The target is L-fucose mutarotase from Bacteroidota.

Target sequence: MQRFVLTLDLVDDPGLIERYLEAHRNIWPEIPAGIREVGITGMDIYRDGNRLVMIMQMPDSIDCDAAMERLATLPRQAEWEEFVGQFQQCDPGSTSAGKWRQMNRIFELPSPHNTSNNNNNDDHGK

Starting antibody Fv, with the heavy chain (HC) and light chain (LC) each numbered sequentially: VH: QVQLVQSGAEVKKPGASVKVSCKAFGYTFTEHRIHWVRQAPGQGLEWVGWIYPRYGKTNYAQKFQGRVTMTRDTSISTAYMELSRLRSDDTAVYYCARTSSKNGSLDIWGQGTMVTVSS VL: DIQMTQSPSSVSASVGDRVTIACRASESLMGRRNWYQQRPGKAPQLLIYAKSKLQSGVPSRFSGSGSGTDFTLTINSLQPEDFATYYCQQSVSWEFTFGGGTKLEIK

Predicted structure:
Amino acid sequence: MQRFVLTLDLVDDPGLIERYLEAHRNIWPEIPAGIREVGITGMDIYRDGNRLVMIMQMPDSIDCDAAMERLATLPRQAEWEEFVGQFQQCDPGSTSAGKWRQMNRIFELPSPHNTSNNNNNDDHGK
Amino acid sequence: QVQLVQSGAEVKKPGASVKVSCKAFGYTFTEHRIHWVRQAPGQGLEWVGWIYPRYGKTNYAQKFQGRVTMTRDTSISTAYMELSRLRSDDTAVYYCARTSSKNGSLDIWGQGTMVTVSS
Amino acid sequence: DIQMTQSPSSVSASVGDRVTIACRASESLMGRRNWYQQRPGKAPQLLIYAKSKLQSGVPSRFSGSGSGTDFTLTINSLQPEDFATYYCQQSVSWEFTFGGGTKLEIK
């Protein structure tokens, strides 16, 4: 299972933020349908102020780049990205893959089974 | 024609500051991030940071945090990078570049500004 | 911070040769890997964006590929104007990073 943690800032305007939230409460049915079609099995978006964090999941068998490229071509996906772009701090005409910034994982809790691997690199946990 | 035109070469002493300008032509300045990238003589490219002219939001490489300030004047479509407390290892060509709105790549580059810091 | 390790640091080749330049990210990345060409005394120019897409005006002898951490730039049938330094770059995270560069020299 692949997991991506992504971040994006909304325009810091309370009215625009509320419209963004409402758009997701009543999301266009084509949007989740396209997301599922390309093999994305989980997608949660969290907000703190104007900062969003997305956790996206898909099987290891899926090429993420190919999935995101295909998603951009599916029904209403380009229209949706243009629509929500007015609420987001992003370049005009960006796709979903172009808007979100991938976060670095700085710590992963070691598995008790795998902790004997003697890795001496700079894999610093938090 | 889309282009970025930078201010001229600068010679500075250690401890001084330098402010480089980058004027945009041929596109809507507020719709694209401006990045600053430097290149020391004989060395590779090093990312300094970006400014988003519409909002004035900045993001600096950790190495430059506390020494670099990026600003803009939207009325004249100009971005600025100021680097303070200069050291000899800040000697480099400083480029501005804009992001492509489609893909986030750096599709248009300024001609570069040589900043020489000599003891 | 995402490190981009580029290899080789230099390569000597002849006009007409095929050259492959490799770039490895320290983490598996979504999308946006870019390649730039820099001729001596000039600003860098975008060649390839989004891993494999050619920038407008770039000859078809250039191609990009890869997945996960590993990305390549291939130049088929080198021309005299292709002797330059090439940089890979990621534009996915908040801090953009470049590879160390590959200088392509005439043999």
């Amino acid at each position: 299972m692949q997991r991506f943690v992504l971040t994006l800032d909304l325009v810091d305007d309370p009215g625009l933020i509320e419209r963004y939230l409402e758009a997701h409460r009543n999301i266009w049915p084509e949007i989740p349908a396209g997301i599922r079609e390309v093999g994305i099995t989980g997608m949660d978006i969290y907000r703190d102020g104007n900062r969003l964090v997305m956790i996206m999941q898909m099987p290891d068998s899926i090429d993420c780049d190919a999935a995101m490229e295909r998603l951009a071509t599916l029904p209403r996906q380009a229209e949706w990205e243009e629509f929500v772009g007015q609420f987001q701090q992003c370049d005009p005409g960006s796709t979903s893959a172009g808007k979100w910034r991938q976060m670095n994982r700085i710590f992963e809790l070691p598995s008790p089974h795998n902790t004997s691997n003697n890795n001496n690199n700079d894999d610093h946990g938090k | 024609q889309v282009q970025l035109v930078q201010s001229g070469a600068e010679v500075k002493k250690p401890g001084a500051s330098v402010k480089v300008s980058c004027k945009a032509f041929g596109y809507t300045f507020t719709e694209h991030r401006i990045h600053w990238v430097r290149q020391a003589p004989g060395q590779g490219l090093e990312w300094v940071g970006w400014i988003y002219p519409r909002y004035g939001k900045t993001n600096y490489a950790q190495k430059f945090q506390g020494r670099v300030t990026m600003t803009r004047d939207t009325s004249i479509s100009t971005a600025y990078m100021e680097l303070s407390r200069l050291r000899s290892d800040d000697t480099a060509v400083y480029y501005c570049a804009r992001t492509s709105s489609k893909n986030g790549s750096l599709d248009i580059w300024g001609q570069g500004t040589m900043v020489t810091v000599s003891s | 911070d995402i490190q981009m390790t580029q290899s080789p640091s230099s390569v000597s080749a002849s006009v007409g040769d095929r050259v492959t330049i490799a770039c490895r990210a320290s983490e598996s990345l979504m999308g946006r890997r870019n390649w730039y060409q820099q001729r001596p005394g000039k600003a860098p120019q975008l060649l390839i964006y989004a891993k494999s897409k050619l920038q407008s005006g770039v000859p078809s002898r250039f191609s990009g590929s890869g997945s996960g951490t590993d990305f390549t730039l291939t130049i088929n049938s080198l021309q005299p104007e292709d002797f330059a330094t090439y940089y890979c770059q990621q534009s996915v995270s908040w801090e953009f990073t470049f590879g160390g560069g590959t200088k392509l020299e005439i043999k």

All structures and binding outcomes here are computational predictions, and none has been measured.

## Step 1: LC V92T

Q: What does LC V92T, in CDR-L3, do to the starting design?

A: Computed binding goes down. LC Val92 lies against target Gln102, and their backbones share a hydrogen bond. Threonine has a similar shape with a hydroxyl in place of a methyl, but this variant has no reliably modelled complex, so the cause is unclear. The starting design remains the parent sequence, the best so far and the base for the next step.

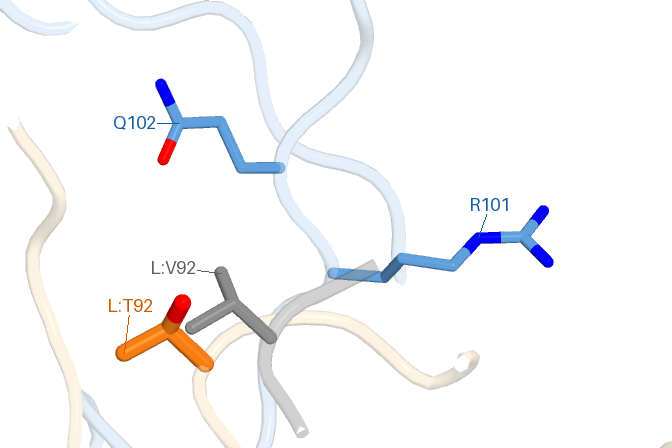
LC V92T, with the old side chain in gray, the new one in orange, and target Arg101 and Gln102 in blue. Here and below, any dashes link polar atoms that lie close in one sampled model; a bond that most other predictions lack is treated as absent in the text.

## Step 2: LC M30H

Q: How does the CDR-L1 substitution LC M30H fare?

A: It is predicted to impair binding. LC Met30 nestles against target Phe4, Leu6 and Cys64, while its backbone hydrogen-bonds to target Gln102. The variant cannot be placed with confidence, but a rigid, polar histidine ring probably suits this hydrophobic patch less than flexible methionine. Methionine stays.

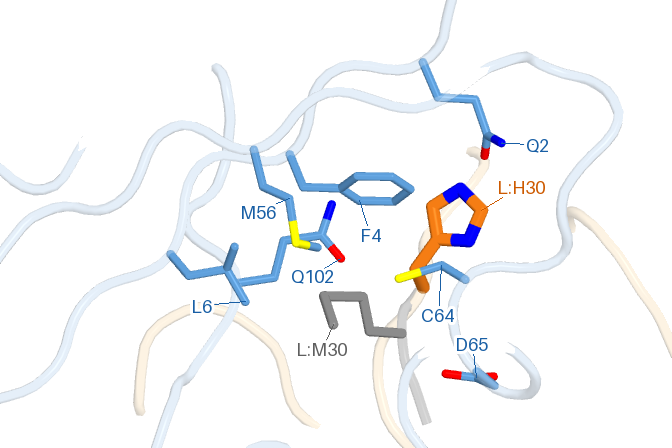
LC M30H among target residues including Phe4, Leu6, Cys64 and Gln102.

## Step 3: HC S100G/LC W94R

Q: What happens when HC S100G/LC W94R alters CDR-H3 and CDR-L3 together?

A: Computed binding is about the same. HC position 100 only grazes target Asp91 as either residue. LC Trp94 rests on target Thr7 and Arg101, whereas arginine there just brushes target Arg101 and Gln102. Elsewhere, HC Arg33 gains a salt bridge to target Asp91, and HC Ser101 loses its backbone hydrogen bond to target Ser94. Gains and losses may cancel, and neither substitution is kept.

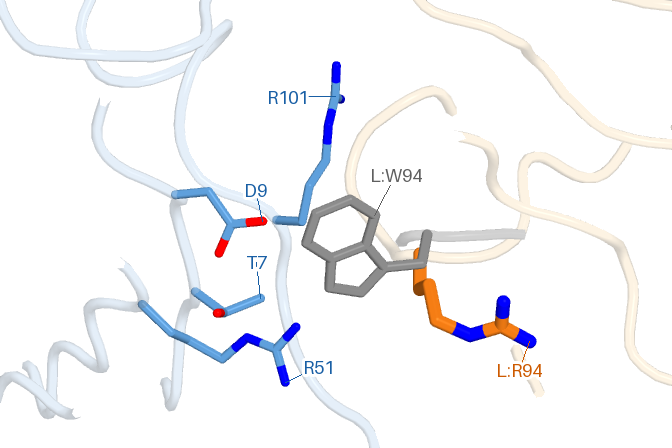
LC W94R with target Thr7, Asp9, Arg51 and Arg101.

## Step 4: HC E31D

Q: HC E31D shortens an acidic side chain in CDR-H1 by one carbon. What follows?

A: Computed binding goes up. Both residues sit against target Pro92. Meanwhile HC Tyr55 loses contact with target Val11, LC Arg32 loses contact with target Gly98, and the backbone hydrogen bond from HC Ser101 to target Ser94 disappears. The shorter side chain may fit more easily, but the contacts do not explain the gain. HC E31D enters the parent sequence.

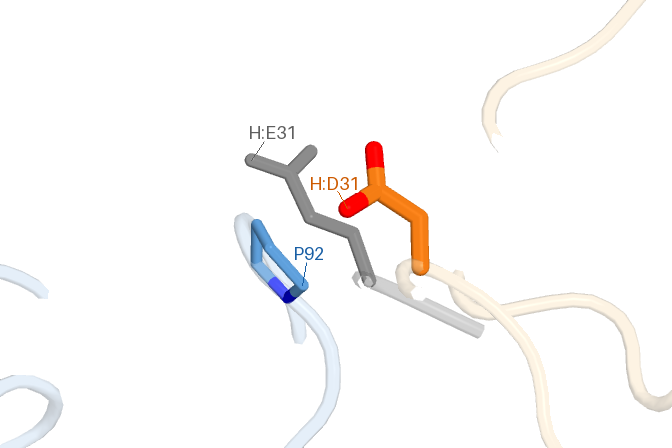
HC E31D beside target Pro92.

## Step 5: HC R33N

Q: What comes of removing a positive charge from CDR-H1 with HC R33N?

A: The substitution is predicted to impair binding. HC Arg33 lies close to target Arg101, so a neutral residue might be expected to relieve repulsion. Yet the asparagine variant has no dependable bound arrangement. Arginine may support the loop or complement the acidic target surface nearby, and it is retained.

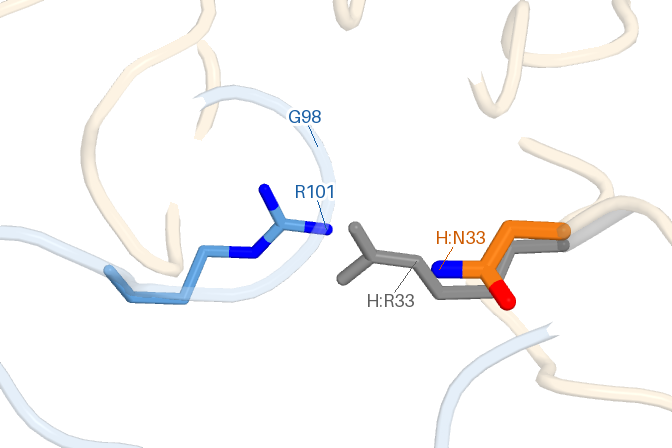
HC R33N with target Gly98 and Arg101.

## Step 6: LC R33L

Q: And what of LC R33L, which removes a positive charge from CDR-L1?

A: This is predicted to improve binding. Neither residue touches the target consistently, so the effect is probably indirect, perhaps through loop shape. Hydrogen bonds appear from HC Tyr52 to target Asp91 and from LC Glu27 to target Gln102, and LC Arg32 settles against target Ala97. LC Met30 gives up its backbone hydrogen bond to target Gln102. LC R33L is carried forward.

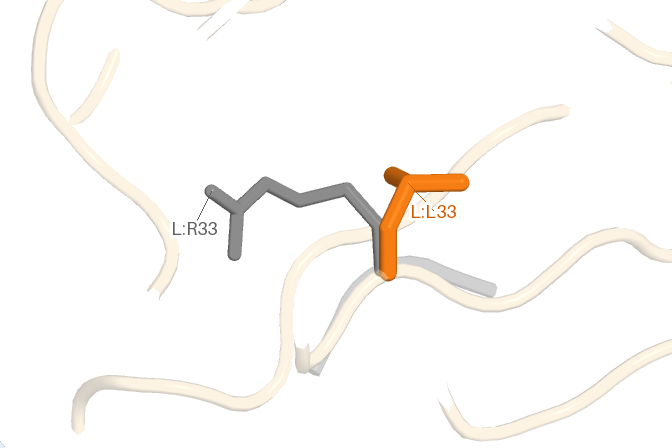
LC R33L, with no target residue near enough to be drawn.

## Step 7: HC R54H

Q: How does the design respond to HC R54H in CDR-H2?

A: Computed binding goes down sharply. HC Arg54 only skims target Cys90 and Pro92, and the histidine variant gives no trustworthy complex. Such light contact does not account for so large a loss, though the arginine's charge or its influence on the loop may matter. The parent sequence is unchanged.

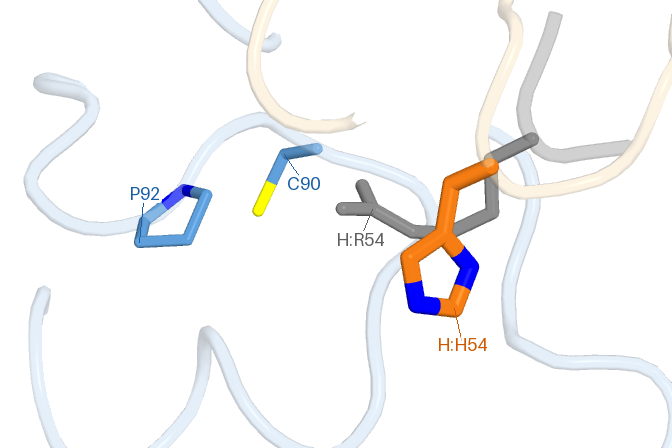
HC R54H near target Cys90 and Pro92.

## Step 8: HC Y55N/LC R32Y

Q: HC Y55N/LC R32Y takes a tyrosine out of CDR-H2 and puts one into CDR-L1. What is the result?

A: The pair is predicted to impair binding severely. HC Tyr55 leans on target Gln89. LC Arg32 contacts target Ala97 and hydrogen-bonds to the backbone of target Trp100, despite the like charge of target Arg101 nearby. Asparagine offers less packing surface, and tyrosine may not reproduce arginine's hydrogen bonding. The variant's placement is uncertain, and neither substitution can be blamed individually. Both are dropped.

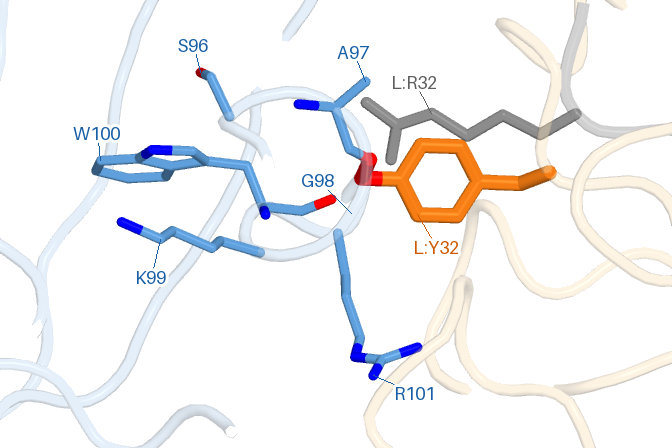
LC R32Y beside the target stretch from Ser96 to Arg101.

## Step 9: HC Y52F

Q: What is the effect of deleting a CDR-H2 hydroxyl through HC Y52F?

A: Predicted binding holds roughly steady. HC Tyr52 hydrogen-bonds to the backbone of target Cys90 and Asp91 and to the side chain of that aspartate. Phenylalanine instead packs against both residues, and HC Tyr55 regains contact with target Val11. The packing appears to offset the lost hydrogen bonds. The parent sequence keeps tyrosine.

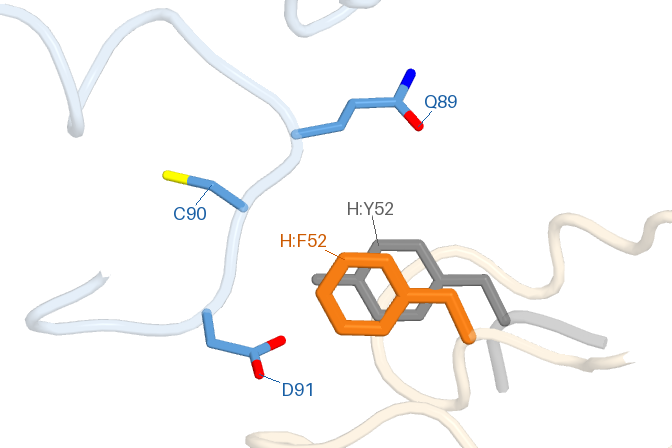
HC Y52F with target Gln89, Cys90 and Asp91.

## Step 10: LC G31Y

Q: What if LC G31Y adds an aromatic side chain to CDR-L1?

A: Computed binding goes far down. In the parent sequence, LC Gly31 lightly touches target Asp65, and with tyrosine no convincing complex emerges. The ring may crowd the target helix there, or the loop may need a backbone shape that favors glycine. Glycine remains.

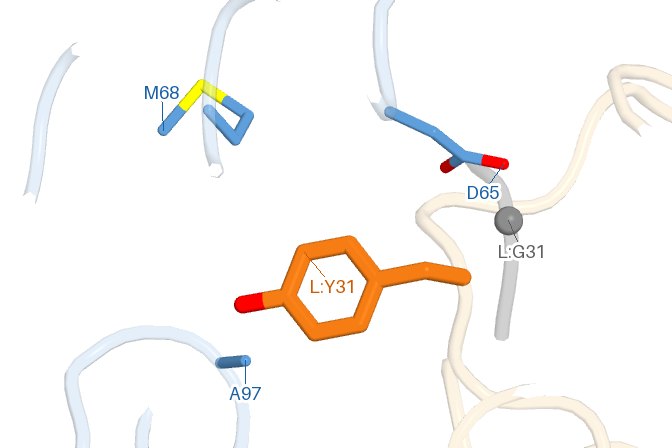
LC G31Y with target Asp65, Met68 and Ala97.

## Step 11: HC D31R

Q: HC D31R reverses a charge in CDR-H1. How does that turn out?

A: It is predicted to impair binding. HC Asp31 rests against target Pro92, while arginine makes only glancing contact with target Asp91 and Pro92 and forms no salt bridge. HC Tyr52 also loses its hydrogen bond to the backbone of target Cys90. Since aspartate outranks both glutamate and arginine, a short side chain seems to suit this spot, and it stays.

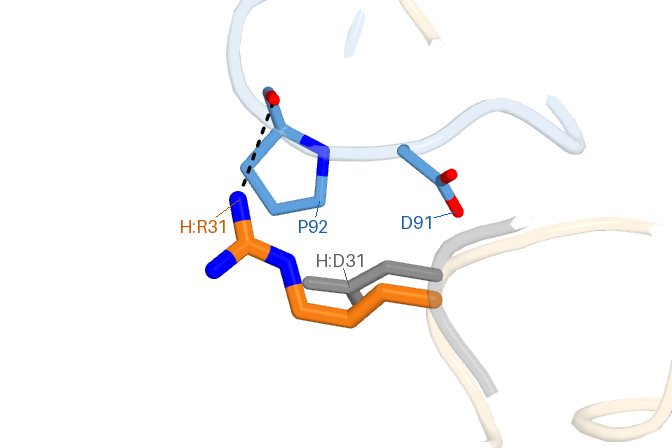
HC D31R next to target Asp91 and Pro92.

## Step 12: LC R32V

Q: How does a small, branched residue do in CDR-L1, as LC R32V?

A: Computed binding goes down steeply. The variant's bound geometry is unresolved, but valine's side chain cannot replace the hydrogen bond from LC Arg32 to the backbone of target Trp100. Arginine's reach and hydrogen bonding probably outweigh any repulsion from target Arg101, a reading that also fits step 8. Arginine is kept.

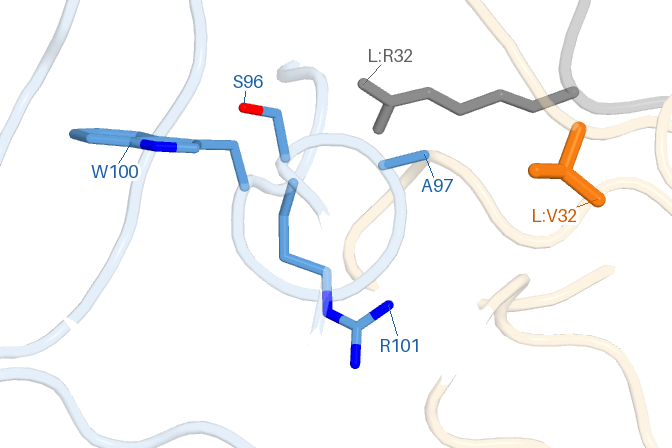
LC R32V with target Ser96, Ala97, Trp100 and Arg101.

## Step 13: HC R54P/LC E27Y

Q: What does HC R54P/LC E27Y, spanning CDR-H2 and CDR-L1, bring?

A: It brings a large fall in computed binding. In the parent sequence, HC Arg54 lies at the edge of contact with target Cys90 and Pro92, and LC Glu27 hydrogen-bonds to target Gln102. The variant yields no reliable complex. Proline could distort CDR-H2, and tyrosine could disrupt the hydrogen bond. Step 7 makes the HC substitution a suspect, but the two are not separated here. Neither is adopted.

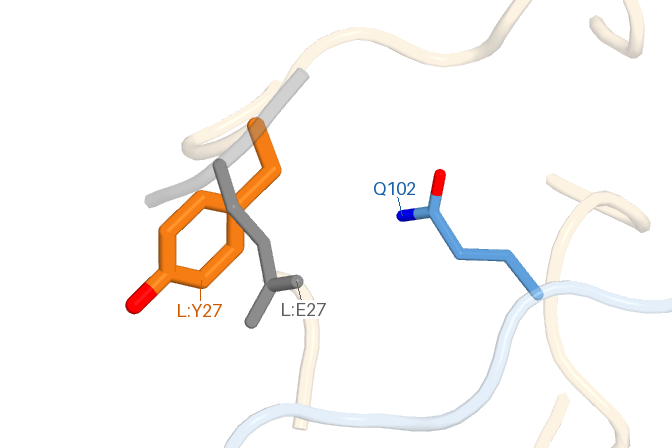
LC E27Y beside target Gln102.

## Step 14: HC T99S

Q: What happens when HC T99S trims a methyl group from CDR-H3?

A: Computed binding goes up. HC Thr99 hydrogen-bonds to target Asp91 in the starting design, but has no persistent target contact in the current parent sequence, and neither does serine. The gains lie elsewhere: HC Tyr52 packs against target Cys90, HC Ser101 hydrogen-bonds to target Asp91, and LC Trp94 hydrogen-bonds to target Thr7. The smaller residue may let the surrounding loops settle. HC T99S joins the parent sequence.

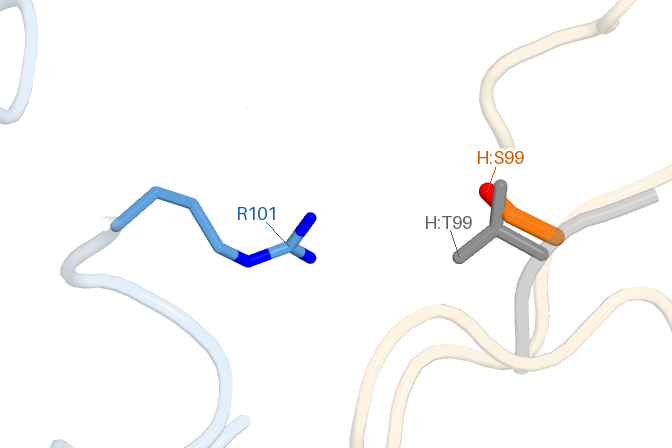
HC T99S with target Arg101.

## Step 15: HC Y55F/LC V92T

Q: HC Y55F/LC V92T removes a hydroxyl from CDR-H2 and adds one to CDR-L3. Where does that leave the design?

A: The pair is predicted to improve binding. HC Phe55 keeps the contact with target Gln89 and adds target Val11, a natural partner for a nonpolar ring. LC Thr92 preserves the backbone pairing with target Gln102 and adds a side-chain hydrogen bond to it. LC V92T alone lowers computed binding in step 1, so either its effect depends on context or HC Y55F outweighs its cost. Both are kept.

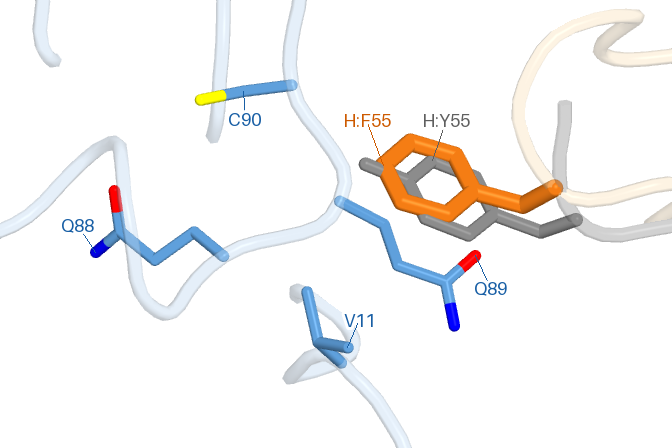
HC Y55F with target Val11, Gln88, Gln89 and Cys90.

## What this target wants from a binder

The best design carries HC E31D/Y55F/T99S and LC R33L/V92T, and its computed binding is far above that of the starting design.

Its sequence: VH: QVQLVQSGAEVKKPGASVKVSCKAFGYTFTDHRIHWVRQAPGQGLEWVGWIYPRFGKTNYAQKFQGRVTMTRDTSISTAYMELSRLRSDDTAVYYCARSSSKNGSLDIWGQGTMVTVSS VL: DIQMTQSPSSVSASVGDRVTIACRASESLMGRLNWYQQRPGKAPQLLIYAKSKLQSGVPSRFSGSGSGTDFTLTINSLQPEDFATYYCQQSTSWEFTFGGGTKLEIK

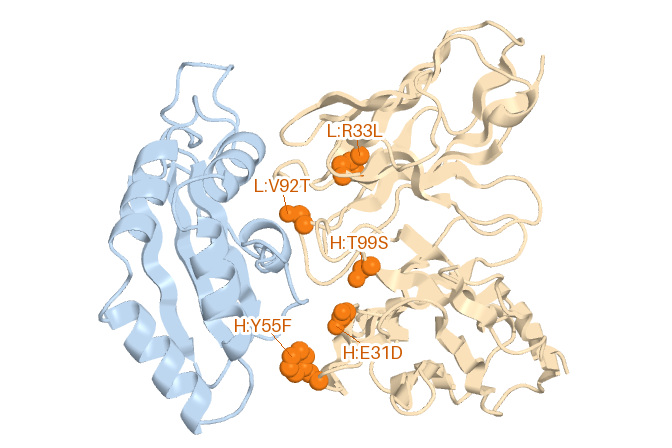
The whole final complex, with the target in pale blue, the binder in pale orange, and side chains that differ from the start as orange spheres.

On the HC side, the predictions favor a close fit to the target loop from Gln89 to Pro92. Short HC Asp31 meets target Pro92, and HC Ser101 hydrogen-bonds to target Asp91. Aromatic rings at HC positions 52 and 55 line this loop, the latter also reaching target Val11. Tyrosine and phenylalanine do about equally well at HC position 52.

On the LC side, they favor hydrophobic Met30 against target Phe4, Leu6 and Cys64, followed by LC Gly31 and by LC Arg32, which reaches the backbone of target Ala97 and Trp100. LC Ser28, Ser91 and Thr92 hydrogen-bond along target Arg101 and Gln102, and LC Trp94 engages target Thr7 and Arg101. Modelled salt bridges, untested by substitution, link HC Lys57 to target Asp9, LC Lys51 to target Asp63 and Asp65, and LC Lys53 to target Glu69. Away from direct contact, LC Leu33 and HC Ser99 are preferred.

The predictions disfavor histidine at LC position 30, a bulky ring at LC position 31 and long side chains at HC position 31. They also favor keeping HC Arg33, HC Arg54 and LC Arg32, even where a nearby like charge or sparse contact makes an arginine look expendable.